# Antibody substitutions at the surface of a MarR-family regulator

The surface covered by the antibody Fv comprised an exposed loop and the surrounding helices and strands, with acidic residues and histidines set among hydrophobic side chains. It belonged to a MarR-family DNA-binding transcriptional regulator from *Desulfobacula*, of which the sequence may represent one domain. All structures and binding outcomes described here were computed by a prediction model and not measured.

Target: MAEKKLLGYMLGKLHRLHLAAVKEKIKPLDIQPGHLPFIATLLDHETPMIQDDIGSHVFIDKSVAARGIDSLEKKGFLNRSINPENRRQKLVELTNMSRNIKQKLFDSLNKASEELLSALSPEEQDRLMDLLDRMLHGALKR

Starting antibody: VH: QVQLQESGAEVMKPGASVKISCKATGYIFLLYAIEWVKQRPGHGLEWIGEIYIINGKTYYNEKFKGKATFTADTSSNTAYMQLSSLTSEDSAVYYCARRPRNSGYWGQGTTLTVSS VL: DIELTQSPATLSVTPGDSVSLSCRASQSVNDRLHWYQQKSHESPRLLIKYASELVSGIPSRFSGSGSGTDFTLSINSVETEDFGMYFCQQRVGITATFGGGTKLEIK

Numbering is sequential along each chain. The prefixes H: and L: mark the heavy and light chains, and unprefixed residues belong to the target.

Initially, CDR-H3 lay along D44 to T47, CDR-H2 covered M49 to F59, and CDR-H1 reached D133 to L140. The light chain met E46, L91, E93 and R99, among others. Each mutant was built on and compared with the template, the best design up to that point.

## H:L30T/H:I54V

This pair of substitutions was predicted to be beneficial, and the mutant became the template. In CDR-H1, H:L30 had rested against H137 and L140, whereas threonine only brushed H57, L136 and L140. In CDR-H2, valine kept the isoleucine's contacts with H57 and F59 but not S56. H:P100 gained contact with H45, while H:N55 lost its hydrogen bond to D53 and L:D31 its salt bridge to R99. Smaller side chains may have seated the heavy chain more comfortably, but neither substitution could be credited alone.

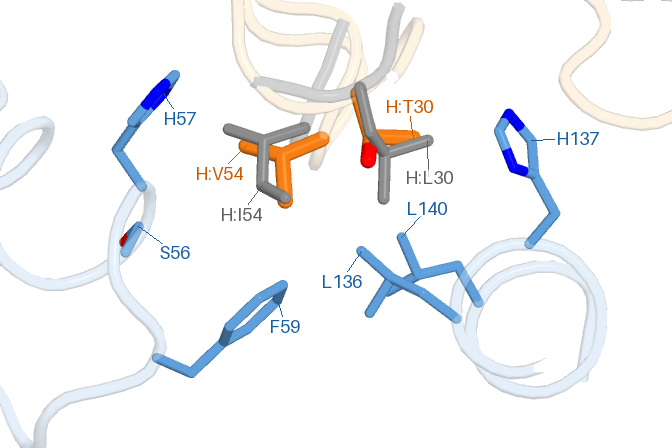
H:L30T/H:I54V near S56, H57, F59, L136, H137 and L140, with old side chains in gray, new ones in orange and target residues in blue. Each close-up shows one of several predicted models, with close polar atoms joined by dashes; the description keeps to bonds found in a majority of the models.

## L:I94L

Predicted binding was greatly reduced by L:I94L, and the template was kept. The CDR-L3 isoleucine had nestled against I50 and L91, but the model could not place the leucine mutant reliably. Since the two residues are isomers, this hydrophobic patch probably selected for side-chain shape.

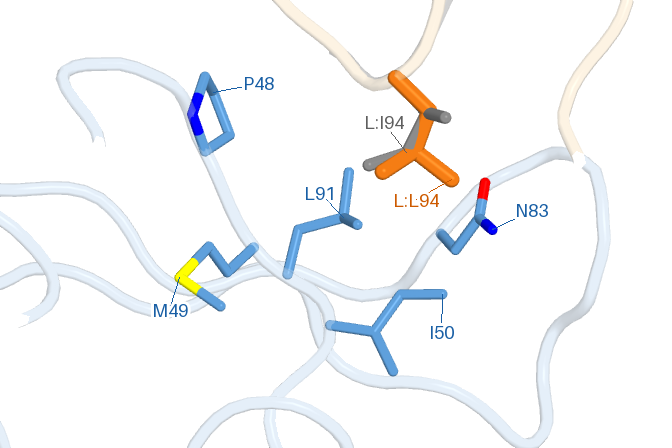
L:I94L beside P48, M49, I50, N83 and L91.

## L:G93S

L:G93S was predicted to be neutral and was not adopted. The CDR-L3 glycine had only grazed P48 and L91. Serine hydrogen-bonded to N83 and E85 and touched P84, while H:P100 lost contact with H45. The new bonds may have done little more than replace bonds to water.

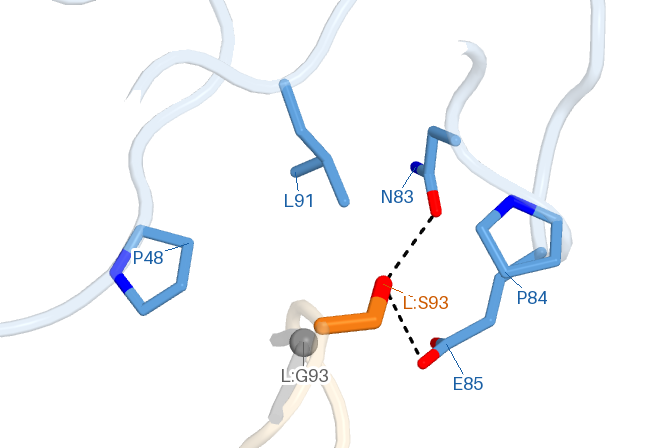
L:G93S among P48, N83, P84, E85 and L91.

## H:F29L/H:L31F

With H:F29L/H:L31F, the antibody was far less likely to bind, by the model, and both substitutions were discarded. In CDR-H1, H:F29 had scarcely reached H137, and the backbone of H:L31 had hydrogen-bonded to H57. The mutant had no dependable docking position. Moving the aromatic bulk may have distorted the loop, although either substitution could have been responsible.

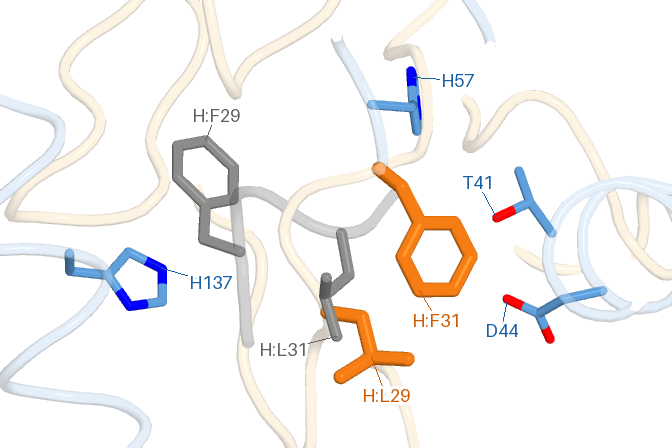
H:F29L/H:L31F with T41, D44, H57 and H137.

## L:R32F

L:R32F was predicted to be strongly deleterious, leaving the template in place. The CDR-L1 arginine had formed a salt bridge with E93, and no trustworthy complex emerged with phenylalanine. An uncharged ring would be a poor partner for that carboxylate.

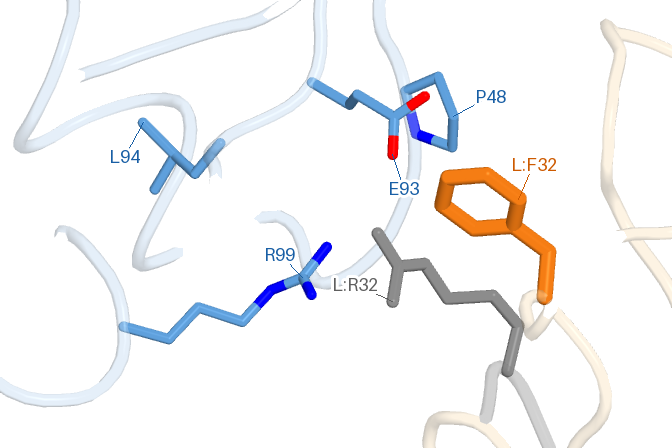
L:R32F near P48, E93, L94 and R99.

## L:R32S

L:R32S was likewise expected to reduce affinity sharply and was dropped. The arginine's bridge to E93 was again removed, and the binding mode became uncertain. Because serine is small and polar, aromatic bulk alone was unlikely to explain the sensitivity of this position.

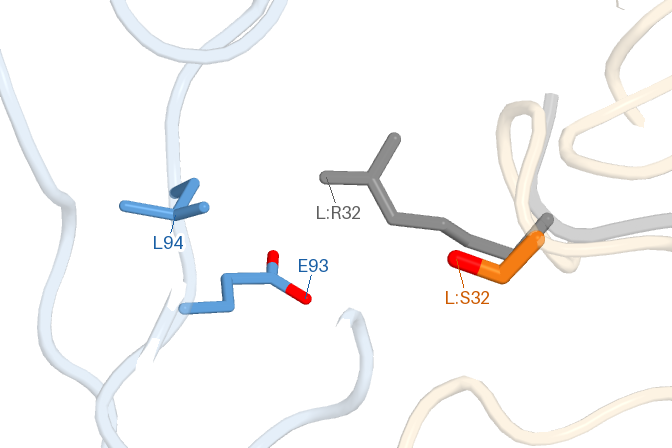
L:R32S beside E93 and L94.

## H:R101S

Predicted binding was improved by H:R101S, which entered the template. Neither residue at this CDR-H3 position made a persistent contact with the target, and H:P100 lost its contact with D44. The contacts therefore did not explain the gain.

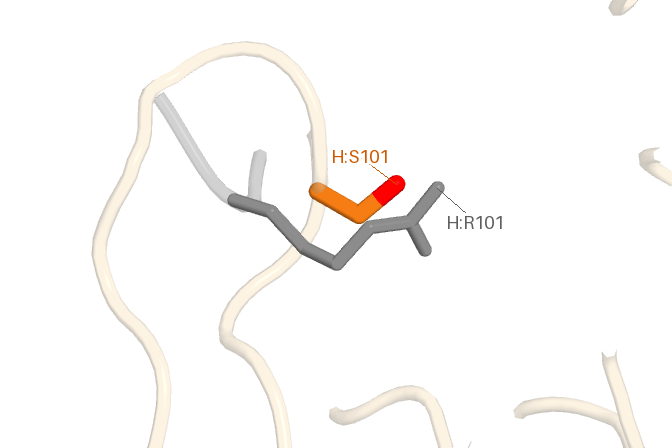
H:R101S, with no target residue near enough to be drawn.

## L:R32N

The model rated L:R32N as very harmful, so arginine was retained. Asparagine replaced the salt bridge to E93 with a hydrogen bond. It also removed a positive charge from the vicinity of R99, and L:D31 regained its bridge to that residue, but these changes did not compensate. Together with the phenylalanine and serine mutants, this suggested that E93 called for a long, positively charged partner.

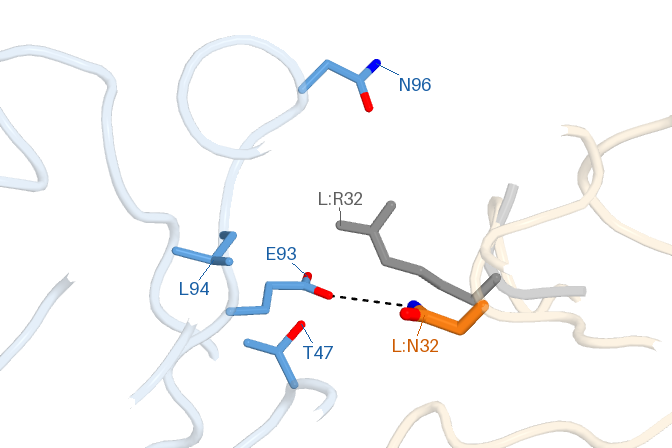
L:R32N with T47, E93, L94 and N96.

## H:A33Y

H:A33Y was predicted to be deleterious and was set aside. The CDR-H1 alanine had made only slight contact with H45, whereas tyrosine lay against it and hydrogen-bonded to D53. Contacts were also gained with H57, L136 and L140, but H:Y52 left M49, H:V54 left F59, and H:R99 no longer rested on H45. The large ring seemed to win its contacts by displacing its neighbors.

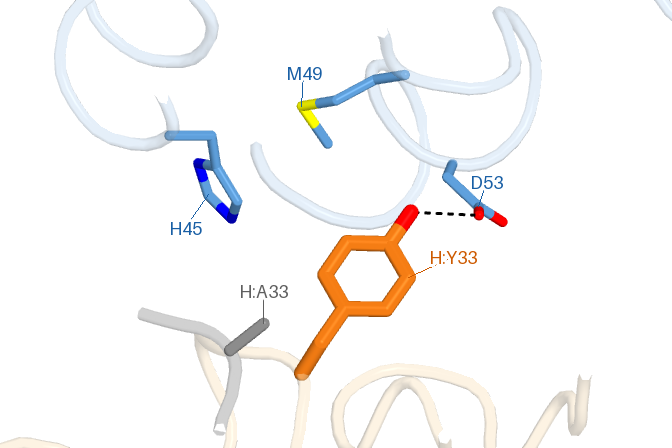
H:A33Y next to H45, M49 and D53.

## H:Y32N

H:Y32N left predicted binding essentially unchanged, and the template stood. The CDR-H1 tyrosine had leaned on D44, while asparagine only skimmed D44 and H45. H:P100 also lost contact with H45 and E46. The ring thus appeared to contribute little.

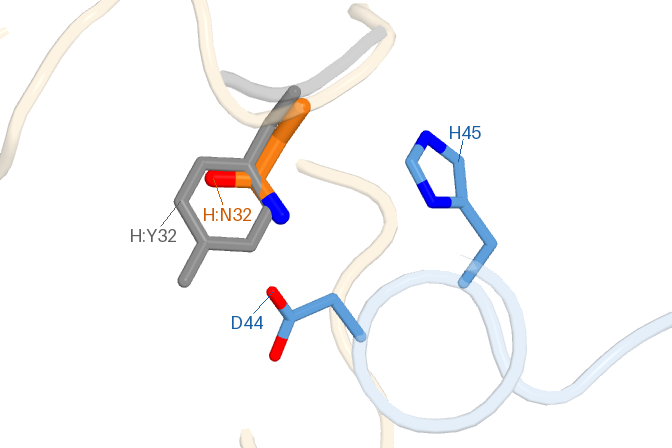
H:Y32N beside D44 and H45.

## H:N102L

H:N102L was expected to enhance affinity and was carried forward. The CDR-H3 asparagine had been only marginally in contact with E46 and T47. Leucine lay against E46 and hydrogen-bonded to it through the backbone. In addition, H:Y52 met H45, H:R99 bonded to the H45 backbone, and H:P100 recovered D44. Leucine may have covered the aliphatic part of the glutamate and drawn the two loops together.

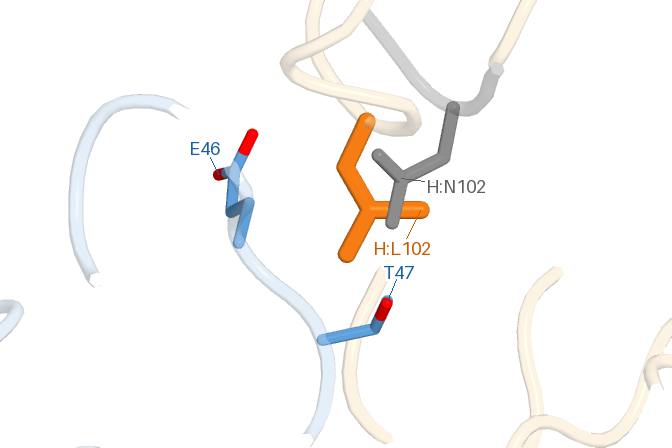
H:N102L alongside E46 and T47.

## H:R99T

The H:R99T mutant was more likely to bind, by the model, and became the template. This CDR-H3 arginine had hydrogen-bonded to H45 and T47, and threonine kept only a close contact with H45. However, H:S101 now settled against T47, hydrogen-bonded to it, and formed a backbone-to-backbone bond with H45. The shorter side chain plausibly let CDR-H3 approach the target loop more closely.

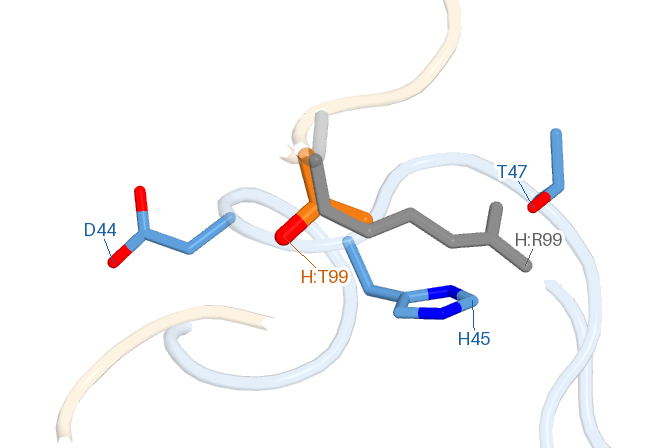
H:R99T near D44, H45 and T47.

## L:R91L

A large reduction in predicted binding followed L:R91L, which was rejected. The CDR-L3 arginine had lain against T47, and the leucine mutant could not be docked with confidence. That contact alone hardly explained so large a loss, although the arginine's length or charge may have supported the neighboring loops.

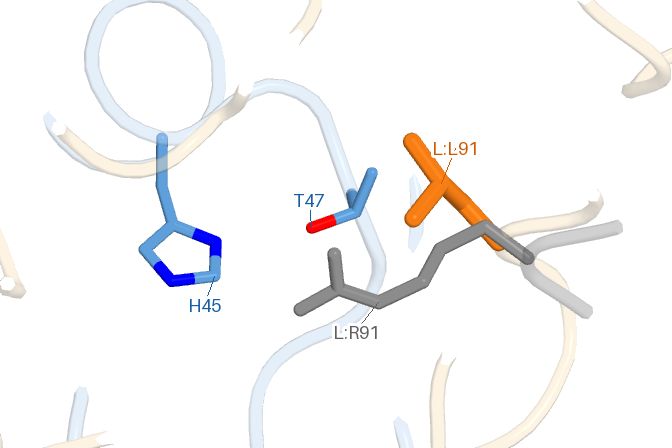
L:R91L near H45 and T47, with the mutant superimposed on the template's pose.

## H:Y52H

H:Y52H was predicted to be harmful, and tyrosine was kept. In CDR-H2, it had spanned H45, M49 and D53. Histidine retained H45 and hydrogen-bonded to H57, but gave up M49 and D53. Despite new contacts from H:N55 and H:P100, the hydrogen bonds from H:L31 to H57 and from H:E50 to H45 disappeared, as did the contact of H:V54 with L140. The smaller, more polar ring probably filled this site less well.

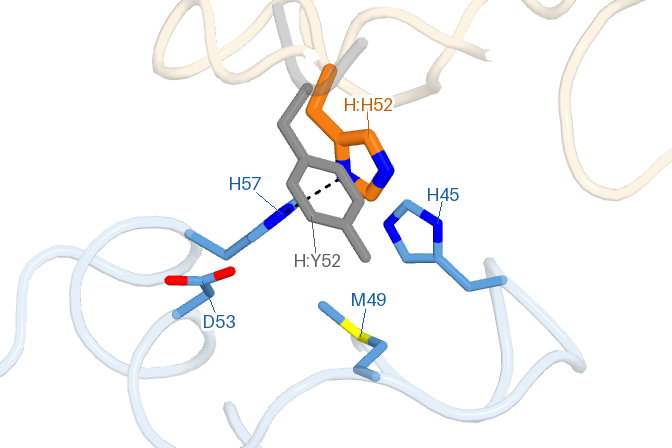
H:Y52H among H45, M49, D53 and H57.

## L:E53Y/L:V92N

Predicted binding was reduced by L:E53Y/L:V92N, and neither substitution was adopted. In CDR-L2, the salt bridge from L:E53 to R99 gave way to a glancing tyrosine contact with N96. In CDR-L3, both valine and asparagine grazed P48, with asparagine also brushing L91. H:T30 lost contact with L140, and H:S101 no longer lay against T47. The missing charge pair was a plausible cause, but the substitutions were not tested separately.

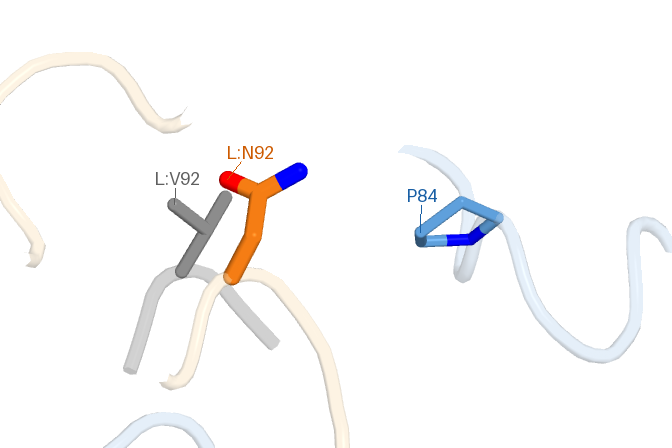
L:V92N shown with P84.

## The resulting design

The best design carried H:L30T/H:I54V/H:R99T/H:R101S/H:N102L with the original light chain. Its predicted binding was greatly improved over the starting antibody, and its interface was modelled with confidence.

Final antibody: VH: QVQLQESGAEVMKPGASVKISCKATGYIFTLYAIEWVKQRPGHGLEWIGEIYIVNGKTYYNEKFKGKATFTADTSSNTAYMQLSSLTSEDSAVYYCARTPSLSGYWGQGTTLTVSS VL: DIELTQSPATLSVTPGDSVSLSCRASQSVNDRLHWYQQKSHESPRLLIKYASELVSGIPSRFSGSGSGTDFTLSINSVETEDFGMYFCQQRVGITATFGGGTKLEIK

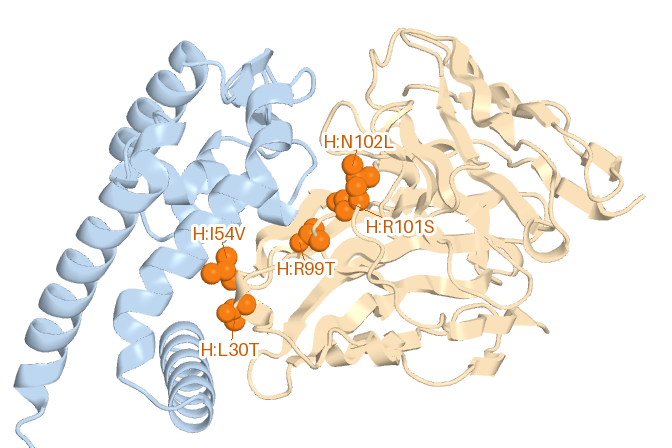
The whole final complex, with the target in pale blue, the antibody in pale orange and the side chains that differ from the start as orange spheres.

## What the target wanted from a binder

Along the target's D44 to T47 stretch, the predictions favored a CDR-H3 that could lie close and bond through its backbone. Small polar residues were preferred to arginine at H:99 and H:101, and leucine to asparagine at H:102. Beside this stretch, they favored tyrosine at H:52 across H45, M49 and D53, with alanine at H:33. Near H57, F59 and L140, the compact H:T30 and H:V54 were favored as a pair.

In the light chain, the predictions favored arginine at L:32 opposite E93, arginine at L:91 against T47, and β-branched isoleucine at L:94 on the patch formed by M49, I50 and L91. Glutamate at L:53 opposite R99 also appeared worth keeping, on less direct evidence. H:32 and L:93 each tolerated the one alternative tried.

The model disfavored uncharged replacements for L:R32, leucine at L:91 or L:94, a bulky ring at H:33, histidine at H:52, and the combined exchange of phenylalanine and leucine at H:29 and H:31. Extra hydrogen bonds did not by themselves improve predicted binding, which seemed to depend more on close fit and on preserving the charge pair at E93.